A helical minibinder against an RNA polymerase sigma factor

A phenylalanine juts from a helix in the middle of this site, with acidic residues to one side and a strip of leucines and aromatics to the other. The target is an RNA polymerase sigma factor from the Parcubacteria group, possibly a single domain of it.

Target sequence: MAEAGSSSSDFLKLLSKIANGDKSKAEQLVSDYKDFILEEAKRCKAKYQRKYEVWCELSLDDLFAEGVVGLLQAVKDVGYWNKFSDCVRKMIKEKILAAIIREIDFKAFNSRLKEELAAYRKVRARLFRKLRRSPTIAELVKATKLSSDKVEQLEKLHQIAMDYEYE

Starting binder, 64 residues: MSKKKKKKLKAALDALIWTLLASMIYKDYLKKQGKYMSDAEKKSFRRFIKRLYKRNRKILKKYL

A model of the two together, with the target as the first chain:
Amino acid sequence: MAEAGSSSSDFLKLLSKIANGDKSKAEQLVSDYKDFILEEAKRCKAKYQRKYEVWCELSLDDLFAEGVVGLLQAVKDVGYWNKFSDCVRKMIKEKILAAIIREIDFKAFNSRLKEELAAYRKVRARLFRKLRRSPTIAELVKATKLSSDKVEQLEKLHQIAMDYEYE
Amino acid sequence: MSKKKKKKLKAALDALIWTLLASMIYKDYLKKQGKYMSDAEKKSFRRFIKRLYKRNRKILKKYL
């Protein structure tokens, strides 16, 4: 029930003091979990770099900060948990993992968006050559078979890319 | 400035601008899926985005 290395009564008193605003005890709690948080951050970062064959851009310090958020969330939520040690370790792991998953999800989204823009620009260029003018949104919707919202999004991205293709 | 140096600087600027635009579109995409980020998660995401273009920012600062 209690955190490793302390009695359950003493540990519960510590959590109560932190919940009542004892900042010194909050700093002590973070220090007590430092090695666990750091090891979890290392494990998660290495695992996802191997699995997805990409660099995880979040540093160990960034992931450590995510773990601290999880720790302090567990203290804040202590009234809803049967065993704080189980709660805190789960919250630490979840916050670290969530940050890494969000990075992976964004990277996949970014790749797909780049592919969509590249395909859109090819269709747009063919239509421009045929028309000898910039196509309308309606013409682009018909040619690409995309929604008008998607065409408007891609047209904005195309115009920005054109502005930065000087040389 | 050499042609190679100009090309590297332009590529860094394009990557920086693209990353910022893609991050804005991604957040809108998440809202449309009903997936909202807490304030803490938004801070984490901003740190991640800054890391993605850190090298490109360093290159830009070197030449500006």

The structures and binding outcomes here are all predictions, with no laboratory measurement behind them.

That phenylalanine is the target's F106. The binder's first helix runs past it and F109 toward L157 and Y164, while the second covers its other side and faces E57, D62 and E66. Mutations are always in the binder, and each trial is compared with the parent, the best design up to that point.

Trial 1 is A22->Q, at a first-helix alanine lying against the target's F106. The modelled interaction gets much weaker. No reliable pose emerges, probably because glutamine needs more room than this spot offers.

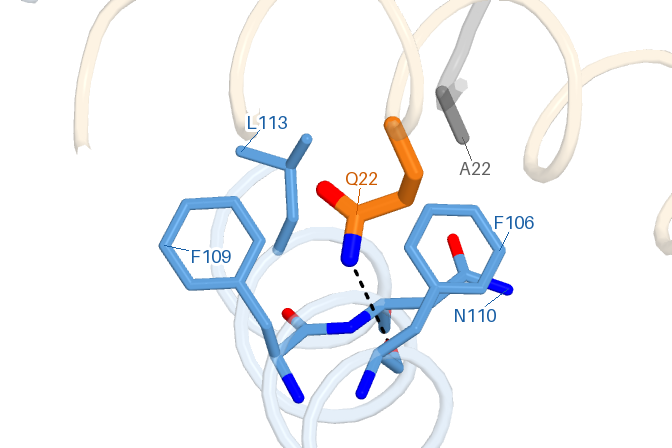
A22->Q near target F106, F109, N110 and L113, with the old side chain gray, the new one orange and target residues blue. Only one of the repeated predictions is pictured each time, with dashes for its possible hydrogen bonds; a bond that most other predictions lack is treated as absent in the text.

Trial 2 combines two first-helix mutations: T19->G, where threonine only grazes the target's F106, and Y29->W, where tyrosine rests on its F109. Predicted binding weakens sharply, and the pose becomes uncertain. Glycine may loosen the helix, or tryptophan may fit poorly.

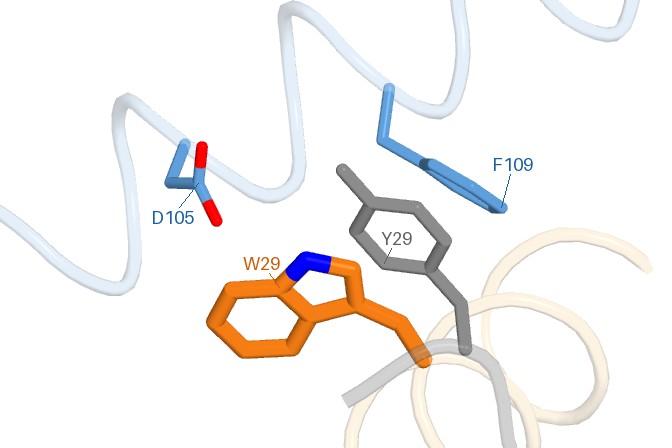
Y29->W, overlaid on the parent's pose, with target D105 and F109.

In trial 3, F48->I replaces a second-helix ring touching the target's E57, L58, E103 and F106. The modelled interaction is about unchanged, so the parent stays. Isoleucine keeps L58 and E103 and exchanges the others for R102, which also gains a hydrogen bond from the binder's Y26 and loses touch with its E41. These shifts may roughly cancel.

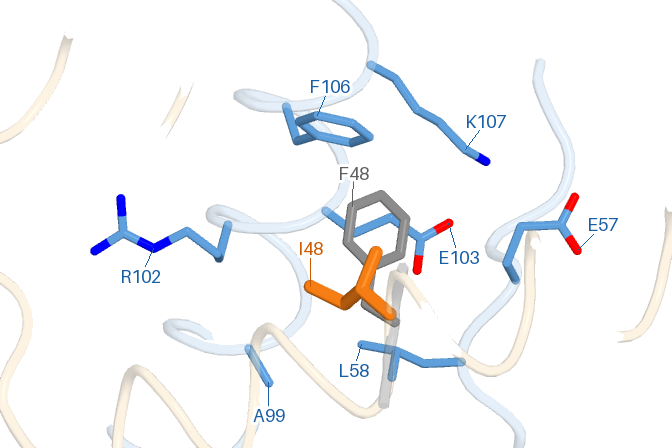
F48->I among target E57, L58, R102, E103 and F106.

Trial 4 pairs A22->Q, against the target's F106, with I25->L, one turn along, where isoleucine contacts its F109, L113 and L157. The result is a far weaker modelled interaction with no dependable pose. Glutamine alone does as much, so we learn little about leucine.

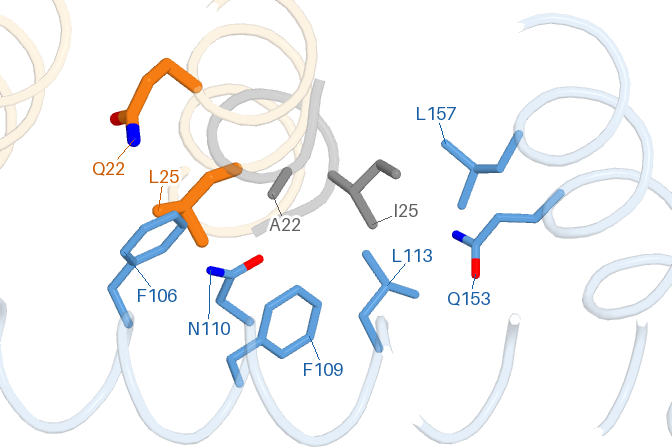
I25->L and A22->Q, overlaid on the parent's pose, with target F106, F109, L113 and L157.

Trial 5 makes F45->Y and L52->F in the second helix. Both original residues lean on the target's F106, with F45 also reaching R102 and L52 reaching E57. Binding is predicted to be much weaker, and the binder cannot be placed confidently. Either the hydroxyl or the new ring could crowd F106.

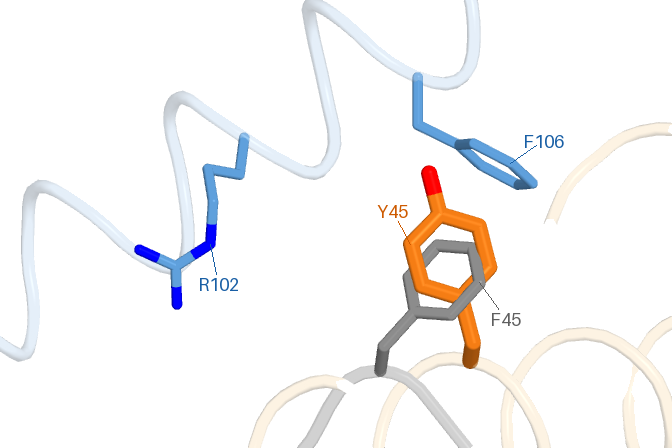
F45->Y beside target R102 and F106.

Trial 6 tries F48->M, at the ring contacting the target's E57, L58, E103 and F106. Little changes in the modelled interaction, and the parent is retained. Methionine keeps all those partners except E57, suggesting that a flexible hydrophobic chain can stand in for the ring.

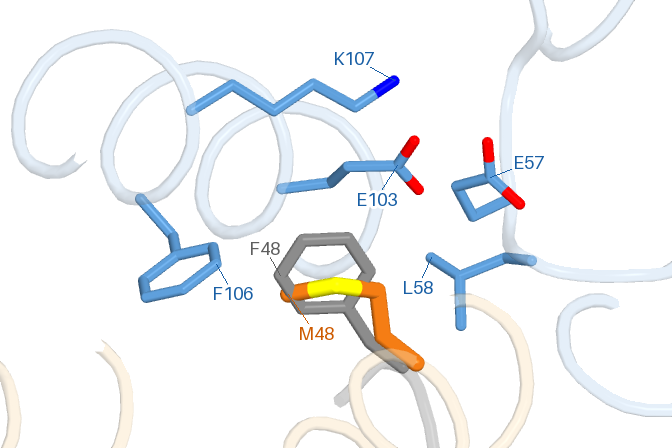
F48->M with target E57, L58, E103 and F106.

Trial 7 takes L52->F alone, at the leucine against the target's E57 and F106. The modelled interaction gets weaker, with no trustworthy pose. The ring is probably too bulky here. The loss is smaller than in trial 5, hinting that F45->Y adds a cost of its own.

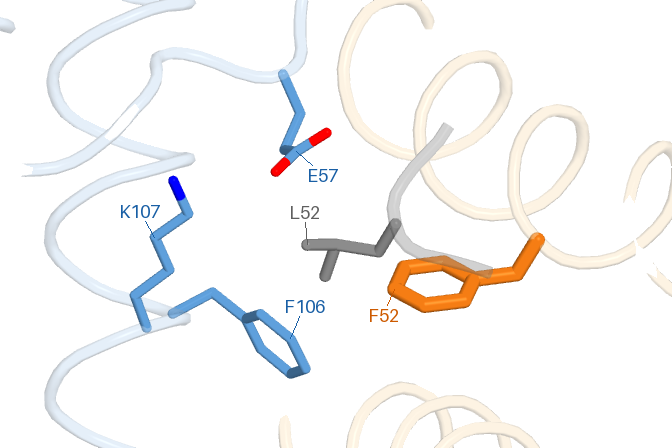
L52->F, overlaid on the parent's pose, near target E57, F106 and K107.

Trial 8 joins A22->Q and L52->F, whose original residues meet the target's F106 from different helices. Together they make the modelled interaction much weaker. The pose is unresolved, as it is with each separately.

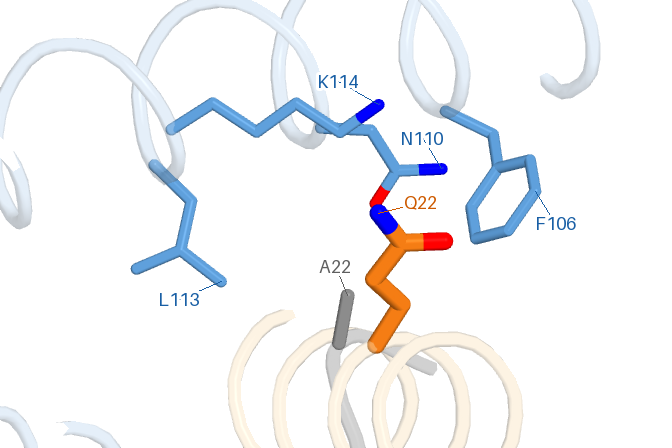
A22->Q near target F106, N110, L113 and K114.

Trial 9 brings I25->H, at the isoleucine on the target's F109, L113 and L157, and E41->D, at a second-helix glutamate lying along its R102. Predicted binding is weaker, without a convincing pose. Histidine may be too polar for that greasy patch, or aspartate too short to reach the arginine.

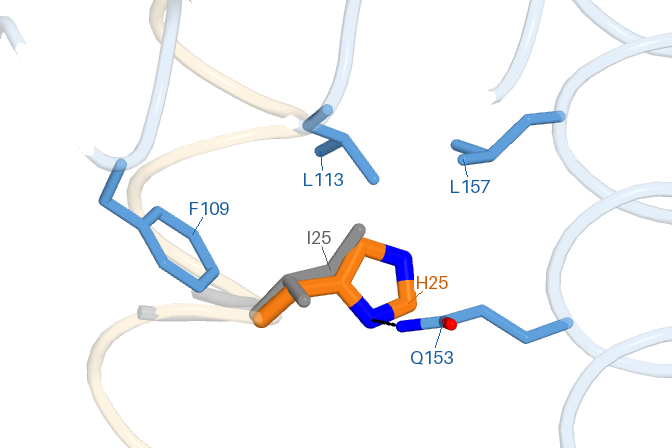
I25->H among target F109, L113, Q153 and L157.

Trial 10 makes R51->A and K54->R in the second helix. R51 touches the target's E57, hydrogen-bonds to S59 and forms a salt bridge with D62, while K54 has no lasting contact. The modelled interaction gets much stronger, and this design becomes the parent. A51 only brushes the surface, and R54 takes over the bridge to D62. The binder's R47 settles onto the target's D62 and A65, while its F48 leaves E57. Perhaps D62 is more comfortably reached from one turn farther along, though neither mutation is tested alone.

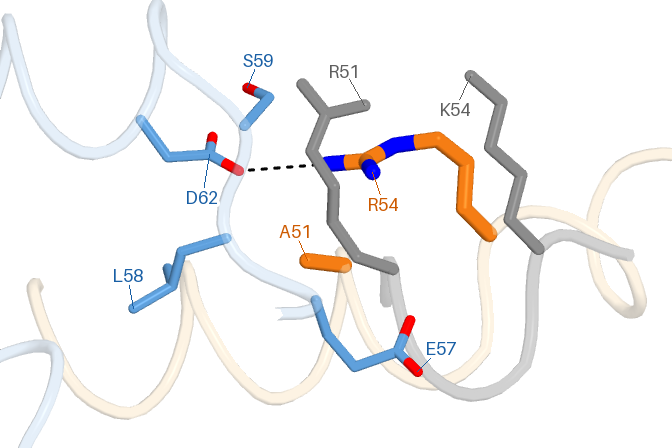
R51->A and K54->R facing target E57, L58, S59 and D62.

Trial 11 couples Y26->L with M37->T. The first-helix tyrosine hydrogen-bonds to the target's D105 and lies across F106 and F109; the loop methionine only skims its R102. A much weaker interaction is predicted, with no settled pose. Losing both ring and hydroxyl at 26 seems the likelier cause, but threonine may contribute.

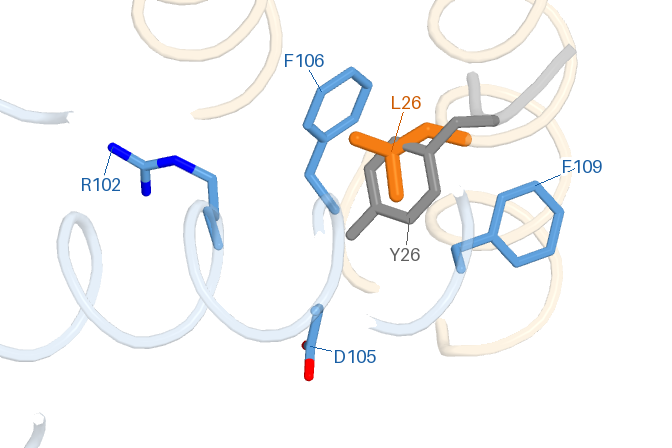
Y26->L with target R102, D105, F106 and F109.

Trial 12 applies F48->I to this parent, where the ring contacts the target's L58, E103 and F106. The modelled interaction weakens greatly. No reliable pose remains to explain the contrast with trial 3, though the effect may depend on the surrounding sequence.

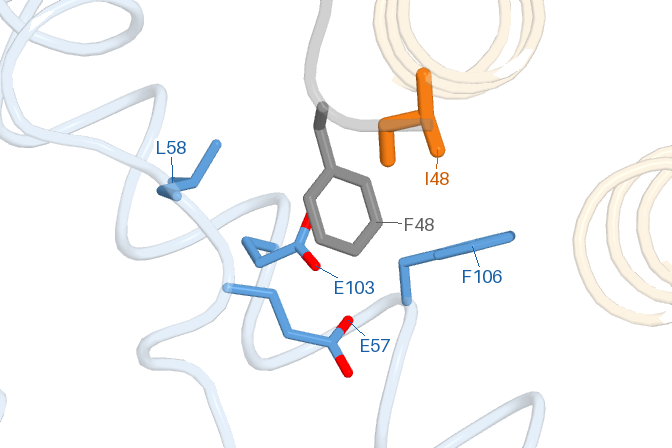
F48->I near target E57, L58, E103 and F106.

Trial 13 makes A22->Q in the same parent, with the alanine still on the target's F106. Predicted binding comes out far weaker. This time there is a pose to read: Q22 leaves F106 and hydrogen-bonds to the target's N110. The binder's W18 loses its own bond to N110 and its packing on L113 and K114, although its I25 picks up L113. Glutamine apparently wins a polar contact at the expense of a well-seated tryptophan.

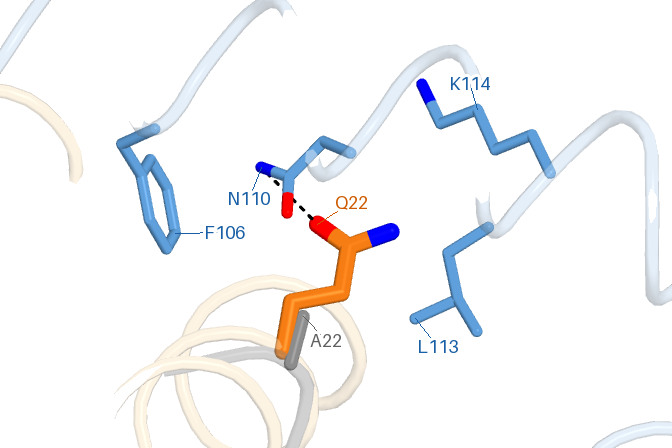
A22->Q with target F106, N110, L113 and K114.

Trial 14 is D14->A, at a first-helix aspartate resting on the target's Y164. The modelled interaction gets stronger, and the mutation is carried forward. Alanine still touches Y164. The binder's L21 shifts from the target's I160 to K156, and its Y26 gains a hydrogen bond to R102 as its S44 loses one. The likely benefit is removing a charge from an aromatic contact, and alanine also favors a helix more than aspartate does.

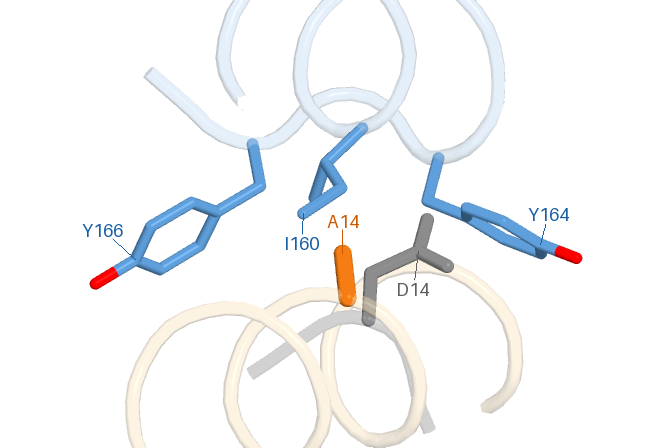
D14->A near target I160, Y164 and Y166.

Trial 15 puts A22->Q into the new parent, where alanine again meets the target's F106. The modelled interaction is much weaker and the pose uncertain, so the change at 14 does not seem to make room at 22.

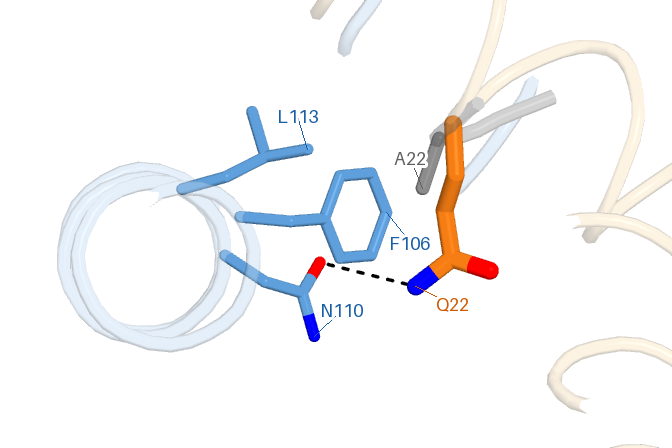
A22->Q beside target F106, N110 and L113.

Trial 16 introduces A22->E and Y29->R, replacing residues that sit on the target's F106 and F109, respectively. Computed binding weakens steeply, leaving no credible pose. Both mutations put charge onto aromatic packing surfaces, and glutamate is about as bulky as glutamine, but their effects cannot be separated.

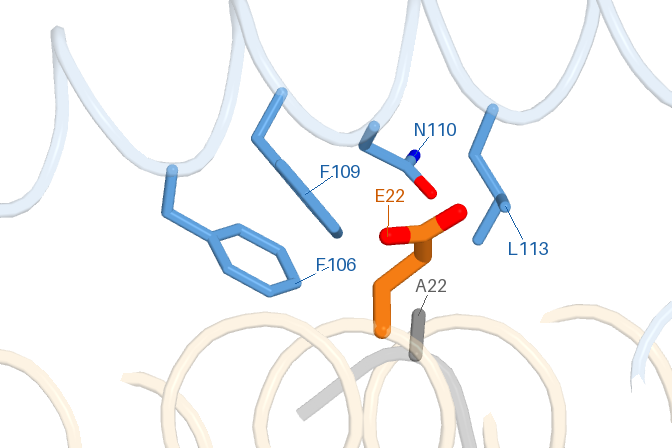
A22->E, overlaid on the parent's pose, with target F106, F109, N110 and L113.

Trial 17 tests F48->I in the current parent, whose ring contacts the target's L58, E103 and F106. The modelled interaction holds roughly level, and the parent stays. Isoleucine trades F106 for R102, the binder's S23 and A51 pick up the target's F106 and E57, and its Y26 loses the hydrogen bond to R102. The contacts do not explain why isoleucine is tolerated here but not in trial 12.

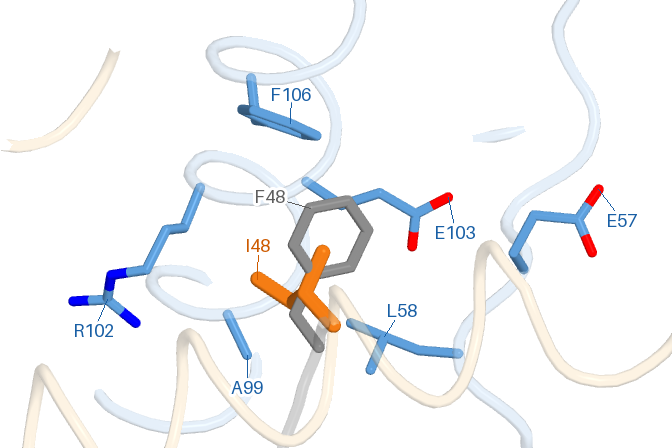
F48->I among target L58, R102, E103 and F106.

Trial 18 is A14->L, at the alanine touching the target's Y164. There is no real change in the modelled interaction, and alanine is kept. Leucine also packs on Y164, while the binder's K10 loses that contact and its L21 regains the target's I160. This suggests that shedding the aspartate matters more than side-chain size.

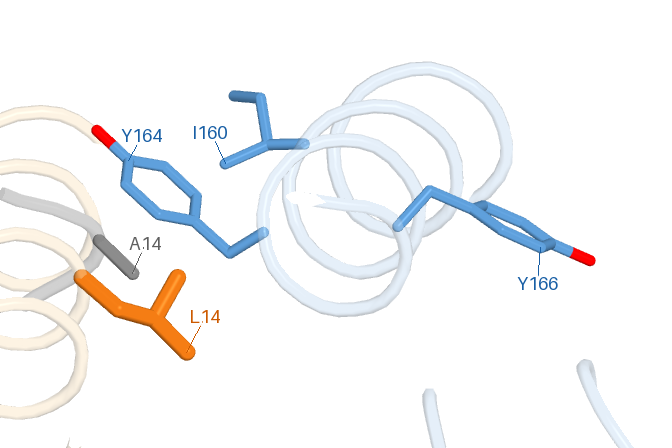
A14->L near target I160, Y164 and Y166.

Trial 19 combines A22->Q, against the target's F106, with L30->K, at a first-helix leucine just grazing its R102 and D105. The modelled interaction gets far weaker, and no firm pose is found. Glutamine is enough to account for that, leaving lysine's effect unknown.

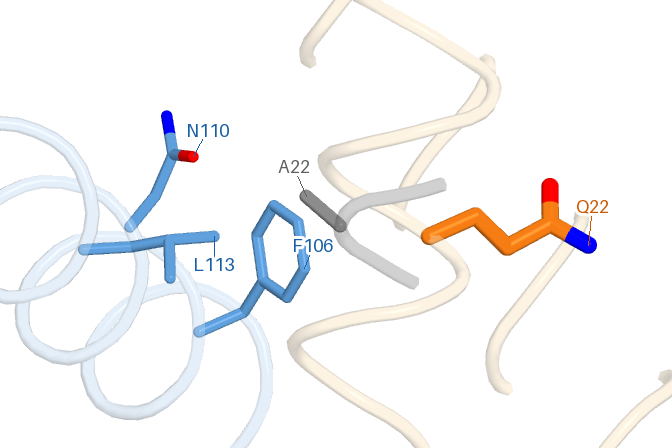
A22->Q, overlaid on the parent's pose, with target F106, N110 and L113.

The best design is the one from trial 14, carrying D14->A, R51->A and K54->R. Its predicted interaction is much stronger than the starting binder's, and its interface is modelled with confidence.

Final binder: MSKKKKKKLKAALAALIWTLLASMIYKDYLKKQGKYMSDAEKKSFRRFIKALYRRNRKILKKYL

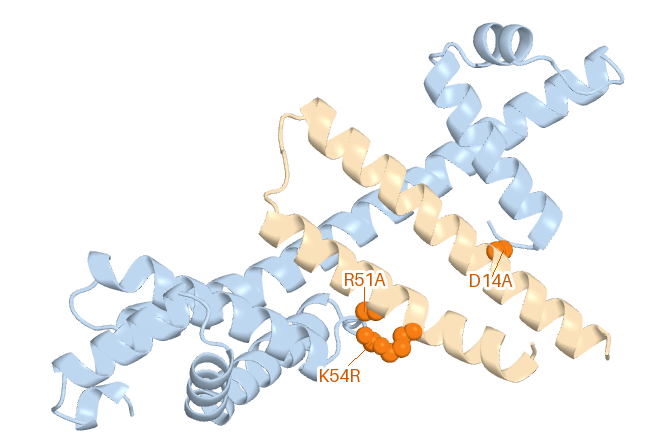
The final complex, with the target pale blue, the binder pale orange and side chains that differ from the start as orange spheres.

The predictions favor a binder that closely surrounds the target's F106, with a small alanine at 22, leucine at 52, tyrosine at 26 and phenylalanine at 45, the last two supported only by paired mutations. Position 48 is best left as phenylalanine, since methionine offers no gain and isoleucine is inconsistent. Along the first helix, the binder's W18 bonds to the target's N110 and covers its leucines, I25 and Y29 rest on its F109, and an uncharged residue at 14 suits its Y164. At the acidic edge, the models favor arginine at 54 together with alanine at 51, so that the binder's R47, R54 and R55 pair with the target's E66, D62 and E57. They argue against a long polar side chain at 22, a ring at 52, and aspartate at 14.